Interviewer: How does a nanobody grip a site where a leucine-rich helix lies beside strands, presenting both greasy side chains and polar backbone? That is the problem posed by the bacterial cytoskeleton protein RodZ.

The target sequence is: MRHRLRQSPRLSCLPVPLESVLLRLIANGLVMDFSGDCWVQVVDATGKSLVSGIQKSGSRLNLAGKAPFKLTLGAPASVQVQFQGKPVDLSRFVKSNRVARLTVAAQ

The starting nanobody is: QLQLVESGGGLVQAGGSLRLSCTASGSVDSMGWFRQGPGKEREFVAVINWEDGSTYYVDSVKGRFTISRDNAKNTLYLQMNSLKSEDTAVYYCAAAAIEGVIIRVYWGKGTRVTVSS

The predicted pose of the binder on its target:
């Protein structure tokens, strides 16, 4: 039972990790913060699997590869994703309570 | 085992200037300066993209501080002008480097800057 995620909206101004300002400058950097356990797969444009498996609550991934990235997120409500310093919108998957399968590309 | 070595900290009077340096022992993709004042949390000051030289600053230092790099010496600089007592802090150099499929962040040990009235 995930009582921390019980219908509560996220705070509008979540803390940004201090080092994120360095990571934001890296054009192909993909940052993922986990507020709950979540199965993750990330495959980059070359077909390389950057990560595959369960990420624990409180963990963080700073991944480098070639965009576009194909993401599979088992619990999208439990992860925040940033690419090029901008959040990736997962709300449609959170609202439908479904596994997120999406492509993240340079804008 | 990327190493960051800061230098240039010291005691300076308000209104004065100081230049910090940080030399990296290997390849970096971005670098920046952070600071921790007495009784405060560490905060962002300025960052620079290592390849294209683009920069970003916290509002409180804009117009007074300039971040720059020398690619040939693999060295980051922070030129601090019009210093105020509120700039008193330990200044930390930090870098992000792509290492395979992860991006790793490295921190220097810090250099102390004291701005006296």
């Amino acid at each position: 039972m995930r009582h921390r995620l019980r219908q509560s909206p996220r705070l509008s101004c979540l803390p940004v990790p201090l080092e994120s300002v360095l990571l934001r400058l890296i054009a192909n950097g993909l940052v993922m913060d986990f507020s709950g356990d979540c199965w993750v797969q990330v495959v980059d444009a070359t077909g390389k699997s950057l990560v595959s498996g369960i990420q624990k609550s409180g963990s963080r991934l700073n991944l480098a590869g070639k965009a576009p990235f194909k993401l599979t997120l088992g619990a999208p409500a439990s992860v925040q994703v940033q690419f090029q310093g901008k959040p990736v919108d997962l709300s449609r998957f959170v609202k439908s309570n479904r596994v997120a399968r999406l492509t993240v590309a340079a804008q | 085992q990327l190493q960051l070595v800061e230098s240039g900290g010291g005691l300076v009077q308000a209104g004065g200037s100081l230049r910090l340096s940080c030399t990296a022992s290997g390849s970096v993709d971005s670098m920046g300066w952070f600071r921790q004042g007495p009784g405060k949390e560490r905060e962002f000051v300025a960052v620079i993209n290592w390849e294209d030289g683009s920069t970003y600053y916290v509002d409180s230092v804009k117009g007074r501080f300039t971040i720059s790099r020398d690619n040939a010496k693999n060295t980051l600089y922070l030129q601090m002008n019009s210093l105020k007592s509120e700039d008193t802090a330990v200044y930390y150099c930090a870098a992000a480097a792509i290492e395979g499929v992860i991006i790793r962040v490295y921190w220097g040990k810090g250099t102390r800057v004291t701005v006296s009235s």

Designer: It has to match the site in shape as well as chemistry. All structures and binding effects here are computed predictions, not laboratory measurements.

Interviewer: Does the binder mutation p.Asp29Asn give better affinity than the starting sequence has?

Designer: Yes, predicted affinity is better. Both side chains rest against target Ile26, so removing a charge beside that hydrophobic residue may be what helps. This variant becomes the parent sequence, the one we build on.

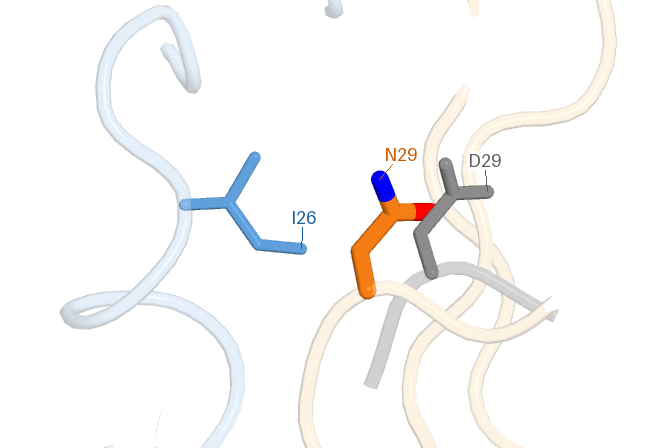
Binder mutation p.Asp29Asn beside target Ile26, with the old side chain gray, the new one orange and the target blue. Only one of the repeated predictions is pictured each time, with dashes for its possible hydrogen bonds; some don't hold up in repeat predictions, and the text doesn't count them.

Interviewer: What's the effect of p.Met31Ile on binding?

Designer: Neutral, as modelled. Either residue only grazes target Leu22. Binder Trp107 gains a hydrogen bond to target Glu19 and nearby packing rearranges, without net benefit. The parent sequence stays.

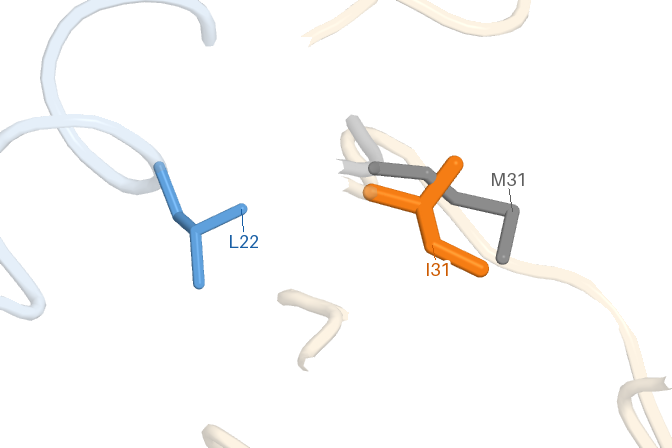
Mutation p.Met31Ile with target Leu22.

Interviewer: Would swapping the parent sequence for p.Ser30Phe/p.Val101Met/p.Ile102Ser improve our hit?

Designer: No, it's a large predicted setback, with no reliable binding arrangement. In the parent, binder Ser30 hydrogen-bonds to the backbone of target Leu22, and binder Val101 lies against target Leu50. Phenylalanine may crowd the helix, but the mutations aren't separated.

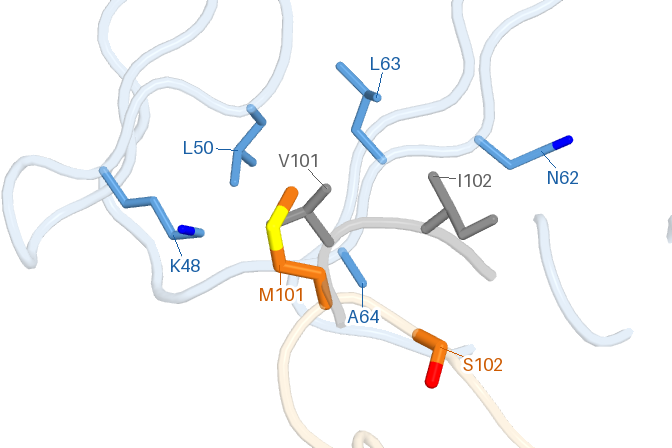
Mutations p.Val101Met/p.Ile102Ser with target Lys48, Leu50 and Asn62 to Ala64.

Interviewer: Does p.Ser30Asn/p.Ala95Val/p.Val101Thr weaken or strengthen binding?

Designer: It greatly weakens predicted binding, leaving the binder's placement uncertain. Threonine resembles valine in shape but would bring a hydroxyl toward target Leu50. That could be costly, as could the larger binder residues at 30 and 95, near target Leu22.

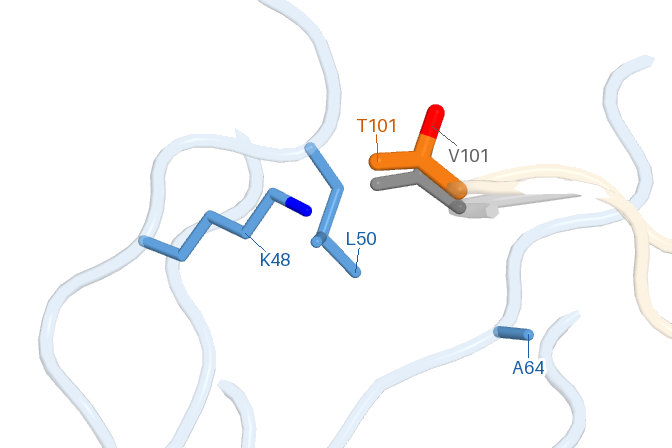
Mutation p.Val101Thr with target Lys48, Leu50 and Ala64.

Interviewer: Assume p.Arg104Lys is introduced. Is binding predicted to drop?

Designer: No, it's predicted to stay level. The positive charge is preserved, and neither side chain keeps steady contact with the target. The parent sequence is unchanged.

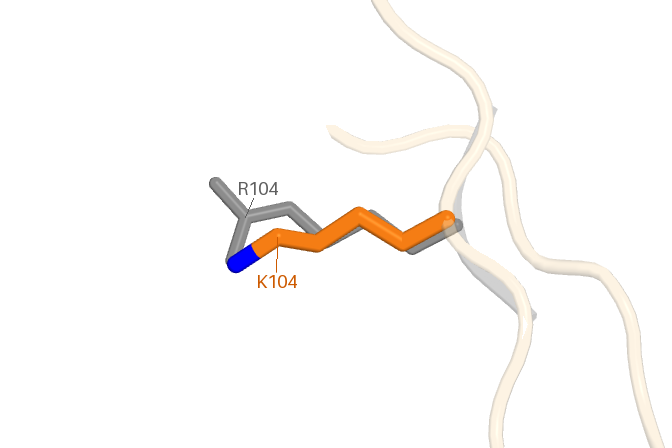
Mutation p.Arg104Lys, with no target residue near enough to draw.

Interviewer: Does p.Ala96Asp outperform the parent sequence at binding?

Designer: No, it underperforms badly in the prediction, and no convincing complex emerges. Binder Ala96 just brushes target Leu22, Leu23 and Ile26. Aspartate would probably bury a charge among them, giving up water without gaining a partner.

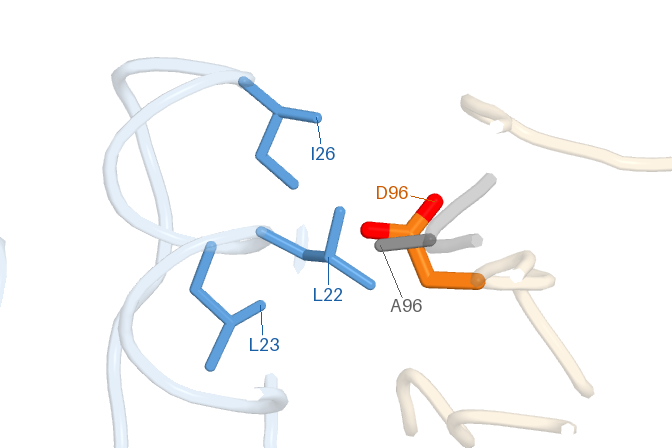
Mutation p.Ala96Asp with target Leu22, Leu23 and Ile26.

Interviewer: Does p.Ser30Ala/p.Ile102Met/p.Val105Ile give better affinity?

Designer: Yes, computed affinity is better. Binder Ala30 gives up serine's hydrogen bond but stays against target Leu25. Binder Met102 settles onto target Leu63, which isoleucine only skims, and binder Ile105 reaches target Leu23 as well as Glu19. The added hydrophobic contact plausibly outweighs some packing lost elsewhere. All three mutations enter the parent sequence.

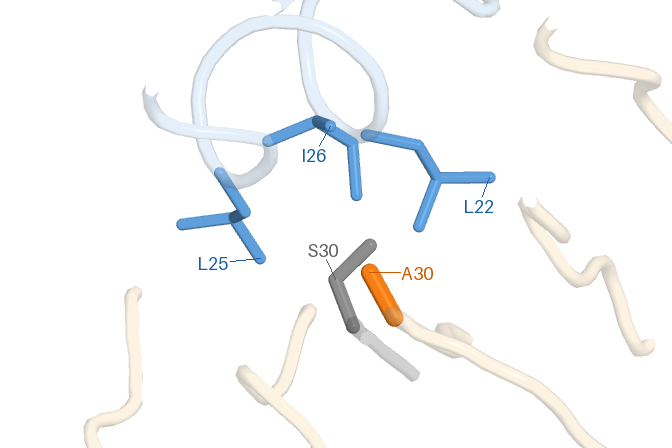
Mutation p.Ser30Ala with target Leu22, Leu25 and Ile26.

Interviewer: What does p.Ile48Val/p.Val101Glu/p.Ile103Leu do for binding?

Designer: Negative, and the predicted loss is large, with no dependable pose. Binder Val101 and Ile103 form backbone hydrogen bonds with target Ala64 and Asn62 respectively, and the isoleucine nestles between helix and strand. A charge beside target Leu50, or leucine's different branching, could upset that pairing.

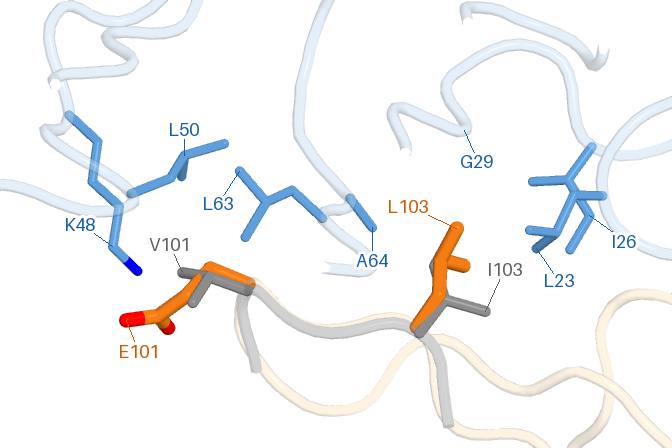
Mutations p.Val101Glu/p.Ile103Leu with target residues including Leu23, Ile26, Leu50 and Ala64.

Interviewer: Would moving to p.Val47Ile/p.Tyr56Val/p.Ile98Thr improve our hit?

Designer: No, a major setback is predicted. Binder Ile47 keeps valine's contacts with target Val21, Leu22 and Leu25, and binder position 56 has little contact either way. Binder Thr98 retains target Ala64 but loses Ile26. Less hydrophobic cover may matter, though these modest changes don't fully explain the drop.

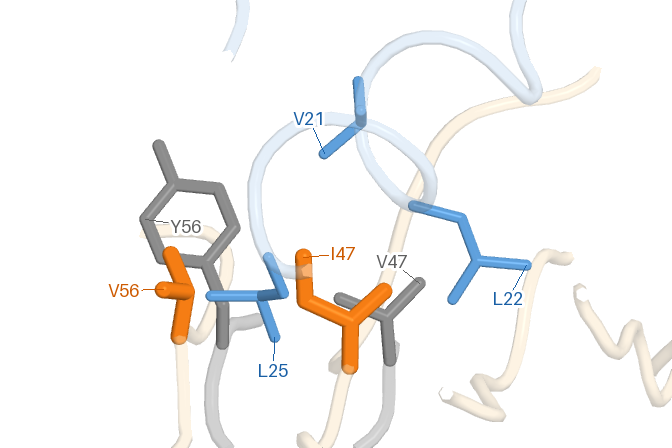
Mutations p.Val47Ile/p.Tyr56Val with target Val21, Leu22 and Leu25.

Interviewer: Does p.Asn29Tyr/p.Ala30Lys/p.Ile105Tyr strengthen binding or weaken it?

Designer: It weakens modelled binding sharply. Binder Tyr105 hydrogen-bonds to target Asn62 and the Ala27 backbone, but the whole binder shifts. Its position 30 leaves target Leu25, its Phe34 and Arg42 leave target Leu18, and its Phe44 leaves target Val21. The larger side chains seem to force a poorer fit, despite the new bonds.

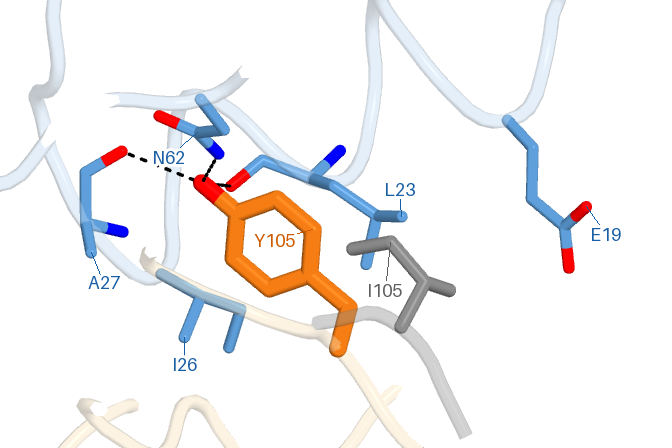
Mutation p.Ile105Tyr with target Glu19, Leu23, Ile26, Ala27 and Asn62.

Interviewer: Suppose we introduce p.Met31Ile/p.Ile48Met/p.Arg104Lys. Is binding predicted to drop?

Designer: No, it's predicted to rise, and this becomes the parent sequence. The contacts don't explain why: before and after, binder positions 31 and 48 only graze target Leu22 and Leu25 respectively, and 104 has no steady partner. The mutations at 31 and 104 are individually neutral in an earlier parent, but p.Ile48Met never appears alone, so the credit belongs to the combination.

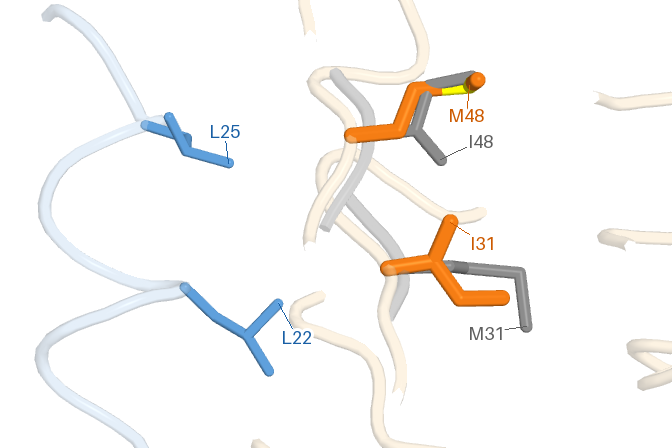
Mutations p.Met31Ile/p.Ile48Met with target Leu22 and Leu25.

Interviewer: Does p.Asn29Leu/p.Ala30Val/p.Ala96Leu outperform that parent?

Designer: No, it's expected to bind far worse, and it can't be placed reliably. In the parent, binder Ala30 fits against target Leu22 and Leu25, and binder Ala96 against target Ile26. The replacements are all hydrophobic, so lack of room is a likely problem.

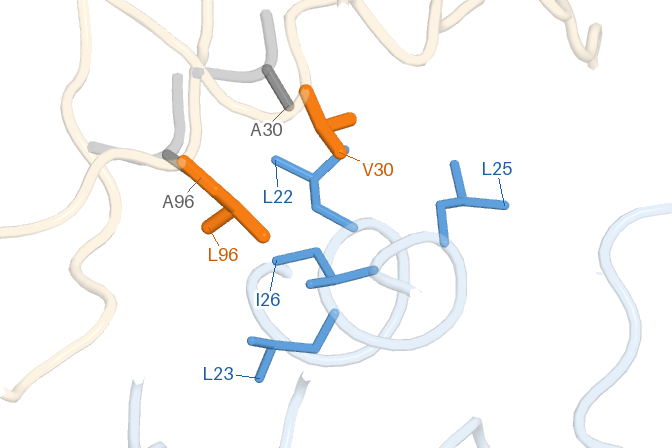
Mutations p.Ala30Val/p.Ala96Leu with target Leu22, Leu23, Leu25 and Ile26.

Interviewer: Is affinity better with p.Ala30Ser/p.Ile31Leu/p.Val101Tyr?

Designer: No, predicted affinity is poorer. Binder Ser30 regains its hydrogen bond to target Leu22, while binder Asn49 loses its own to the backbone of target Leu25. Binder Tyr101 keeps the backbone pairing and target Leu50, but lacks valine's contact with target Lys48. Serine is tolerated in earlier parents, which casts some suspicion on the other mutations.

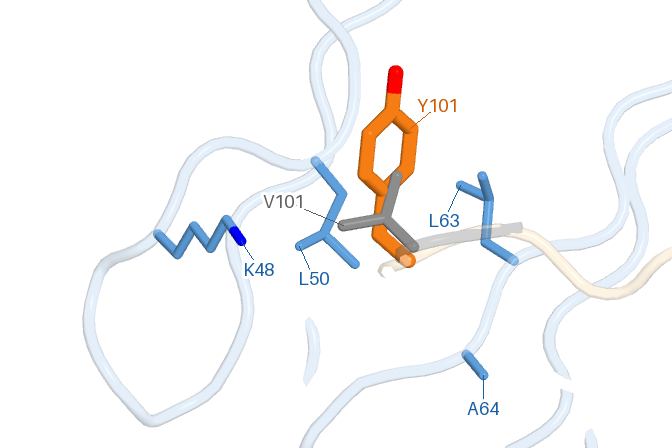
Mutation p.Val101Tyr with target Lys48, Leu50, Leu63 and Ala64.

Interviewer: What's the effect of p.Ile31Val/p.Gly32Trp/p.Met48Tyr?

Designer: Negative, heavily so in the prediction, with no trustworthy complex. The parent's residues here touch target Leu22 or Leu25 only lightly, but light contact needn't mean spare room. Tryptophan in place of glycine could collide with the helix or disturb the nanobody's fold.

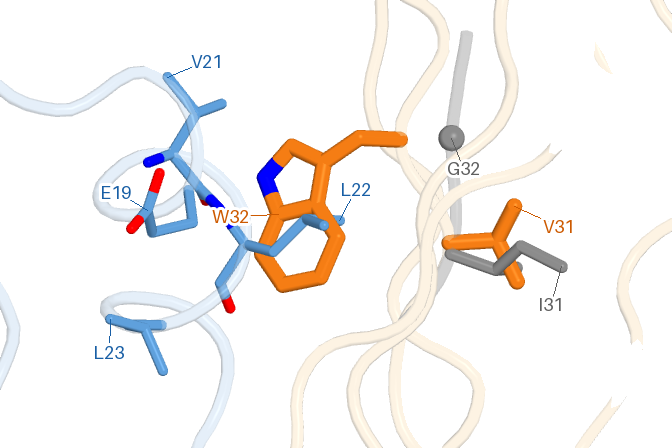
Mutations p.Ile31Val/p.Gly32Trp laid onto the parent's pose, with target Glu19, Val21, Leu22 and Leu23.

Interviewer: Would p.Ala30Tyr/p.Met48Gly/p.Ile103Gln be an improvement on the parent sequence?

Designer: No, it's a severe computed setback, and the binding geometry is unresolved. Binder Ile103 contacts target Leu23, Ile26 and Asn62 to Ala64, a largely greasy niche that glutamine probably suits poorly. Bulk at binder position 30 or a cavity at 48 could also contribute.

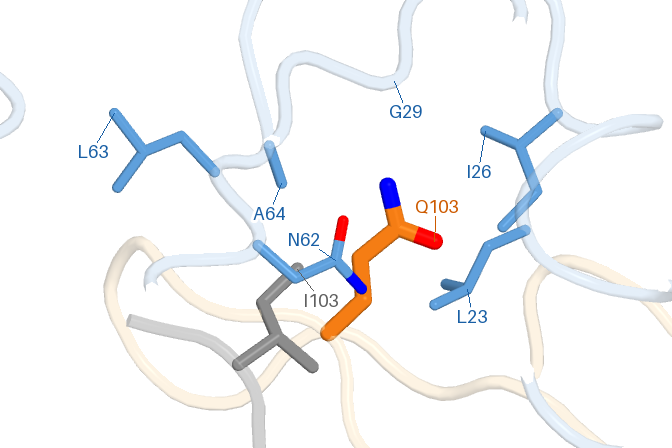
Mutation p.Ile103Gln with target Leu23, Ile26, Gly29 and Asn62 to Ala64.

Interviewer: Does p.Gly32Ser/p.Val47Ala/p.Ala95Val weaken or strengthen binding?

Designer: It weakens predicted binding. Binder Val47 covers target Val21, Leu22 and Leu25, whereas alanine scarcely reaches Leu25. Binder Ser32 gains contact with target Leu22 as binder Phe34 loses it, and position 95 stays peripheral. Thinner cover over the helix is a plausible cause, and the parent sequence stands.

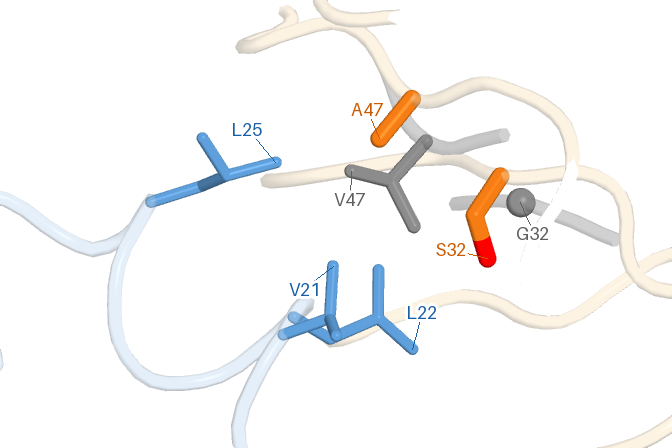
Mutations p.Gly32Ser/p.Val47Ala with target Val21, Leu22 and Leu25.

Interviewer: Which design is best overall?

Designer: The one carrying p.Asp29Asn/p.Ser30Ala/p.Met31Ile/p.Ile48Met/p.Ile102Met/p.Arg104Lys/p.Val105Ile. It is predicted to bind far better than the start, with a confidently modelled interface.

Its sequence is: QLQLVESGGGLVQAGGSLRLSCTASGSVNAIGWFRQGPGKEREFVAVMNWEDGSTYYVDSVKGRFTISRDNAKNTLYLQMNSLKSEDTAVYYCAAAAIEGVMIKIYWGKGTRVTVSS

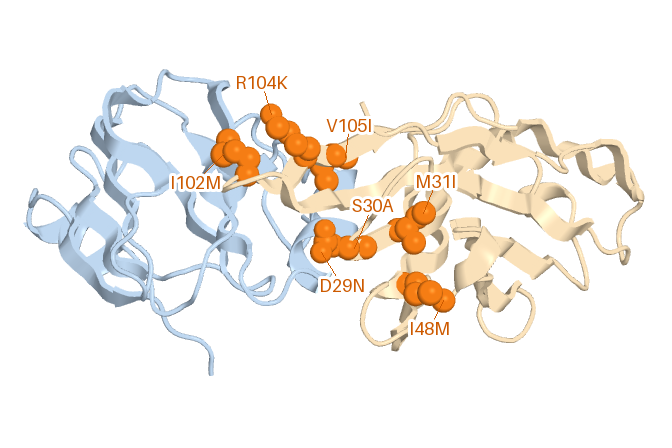
The final complex, with the target pale blue, the binder pale orange and side chains that differ from the start as orange spheres.

Interviewer: What does this target want from a binder?

Designer: The predictions favor close hydrophobic cover of the helix, together with backbone pairing along the strand. Binder Phe34, Phe44 and Val47 cover the target's Leu18, Val21, Leu22 and Leu25 face, while binder Asn49 hydrogen-bonds to the helix backbone. Binder Val101 and Ile103 pair with the strand, and its Ile98, Met102 and Ile105 extend the nonpolar surface around them.

They also favor small residues at binder positions 30, 32 and 96, and neutral asparagine over aspartate at 29. The clearest thing to avoid is aspartate at 96. Combined mutations argue, less directly, against bulk at 30, 32 or 96, polar replacements at 98, 101 or 103, and shrinking Val47.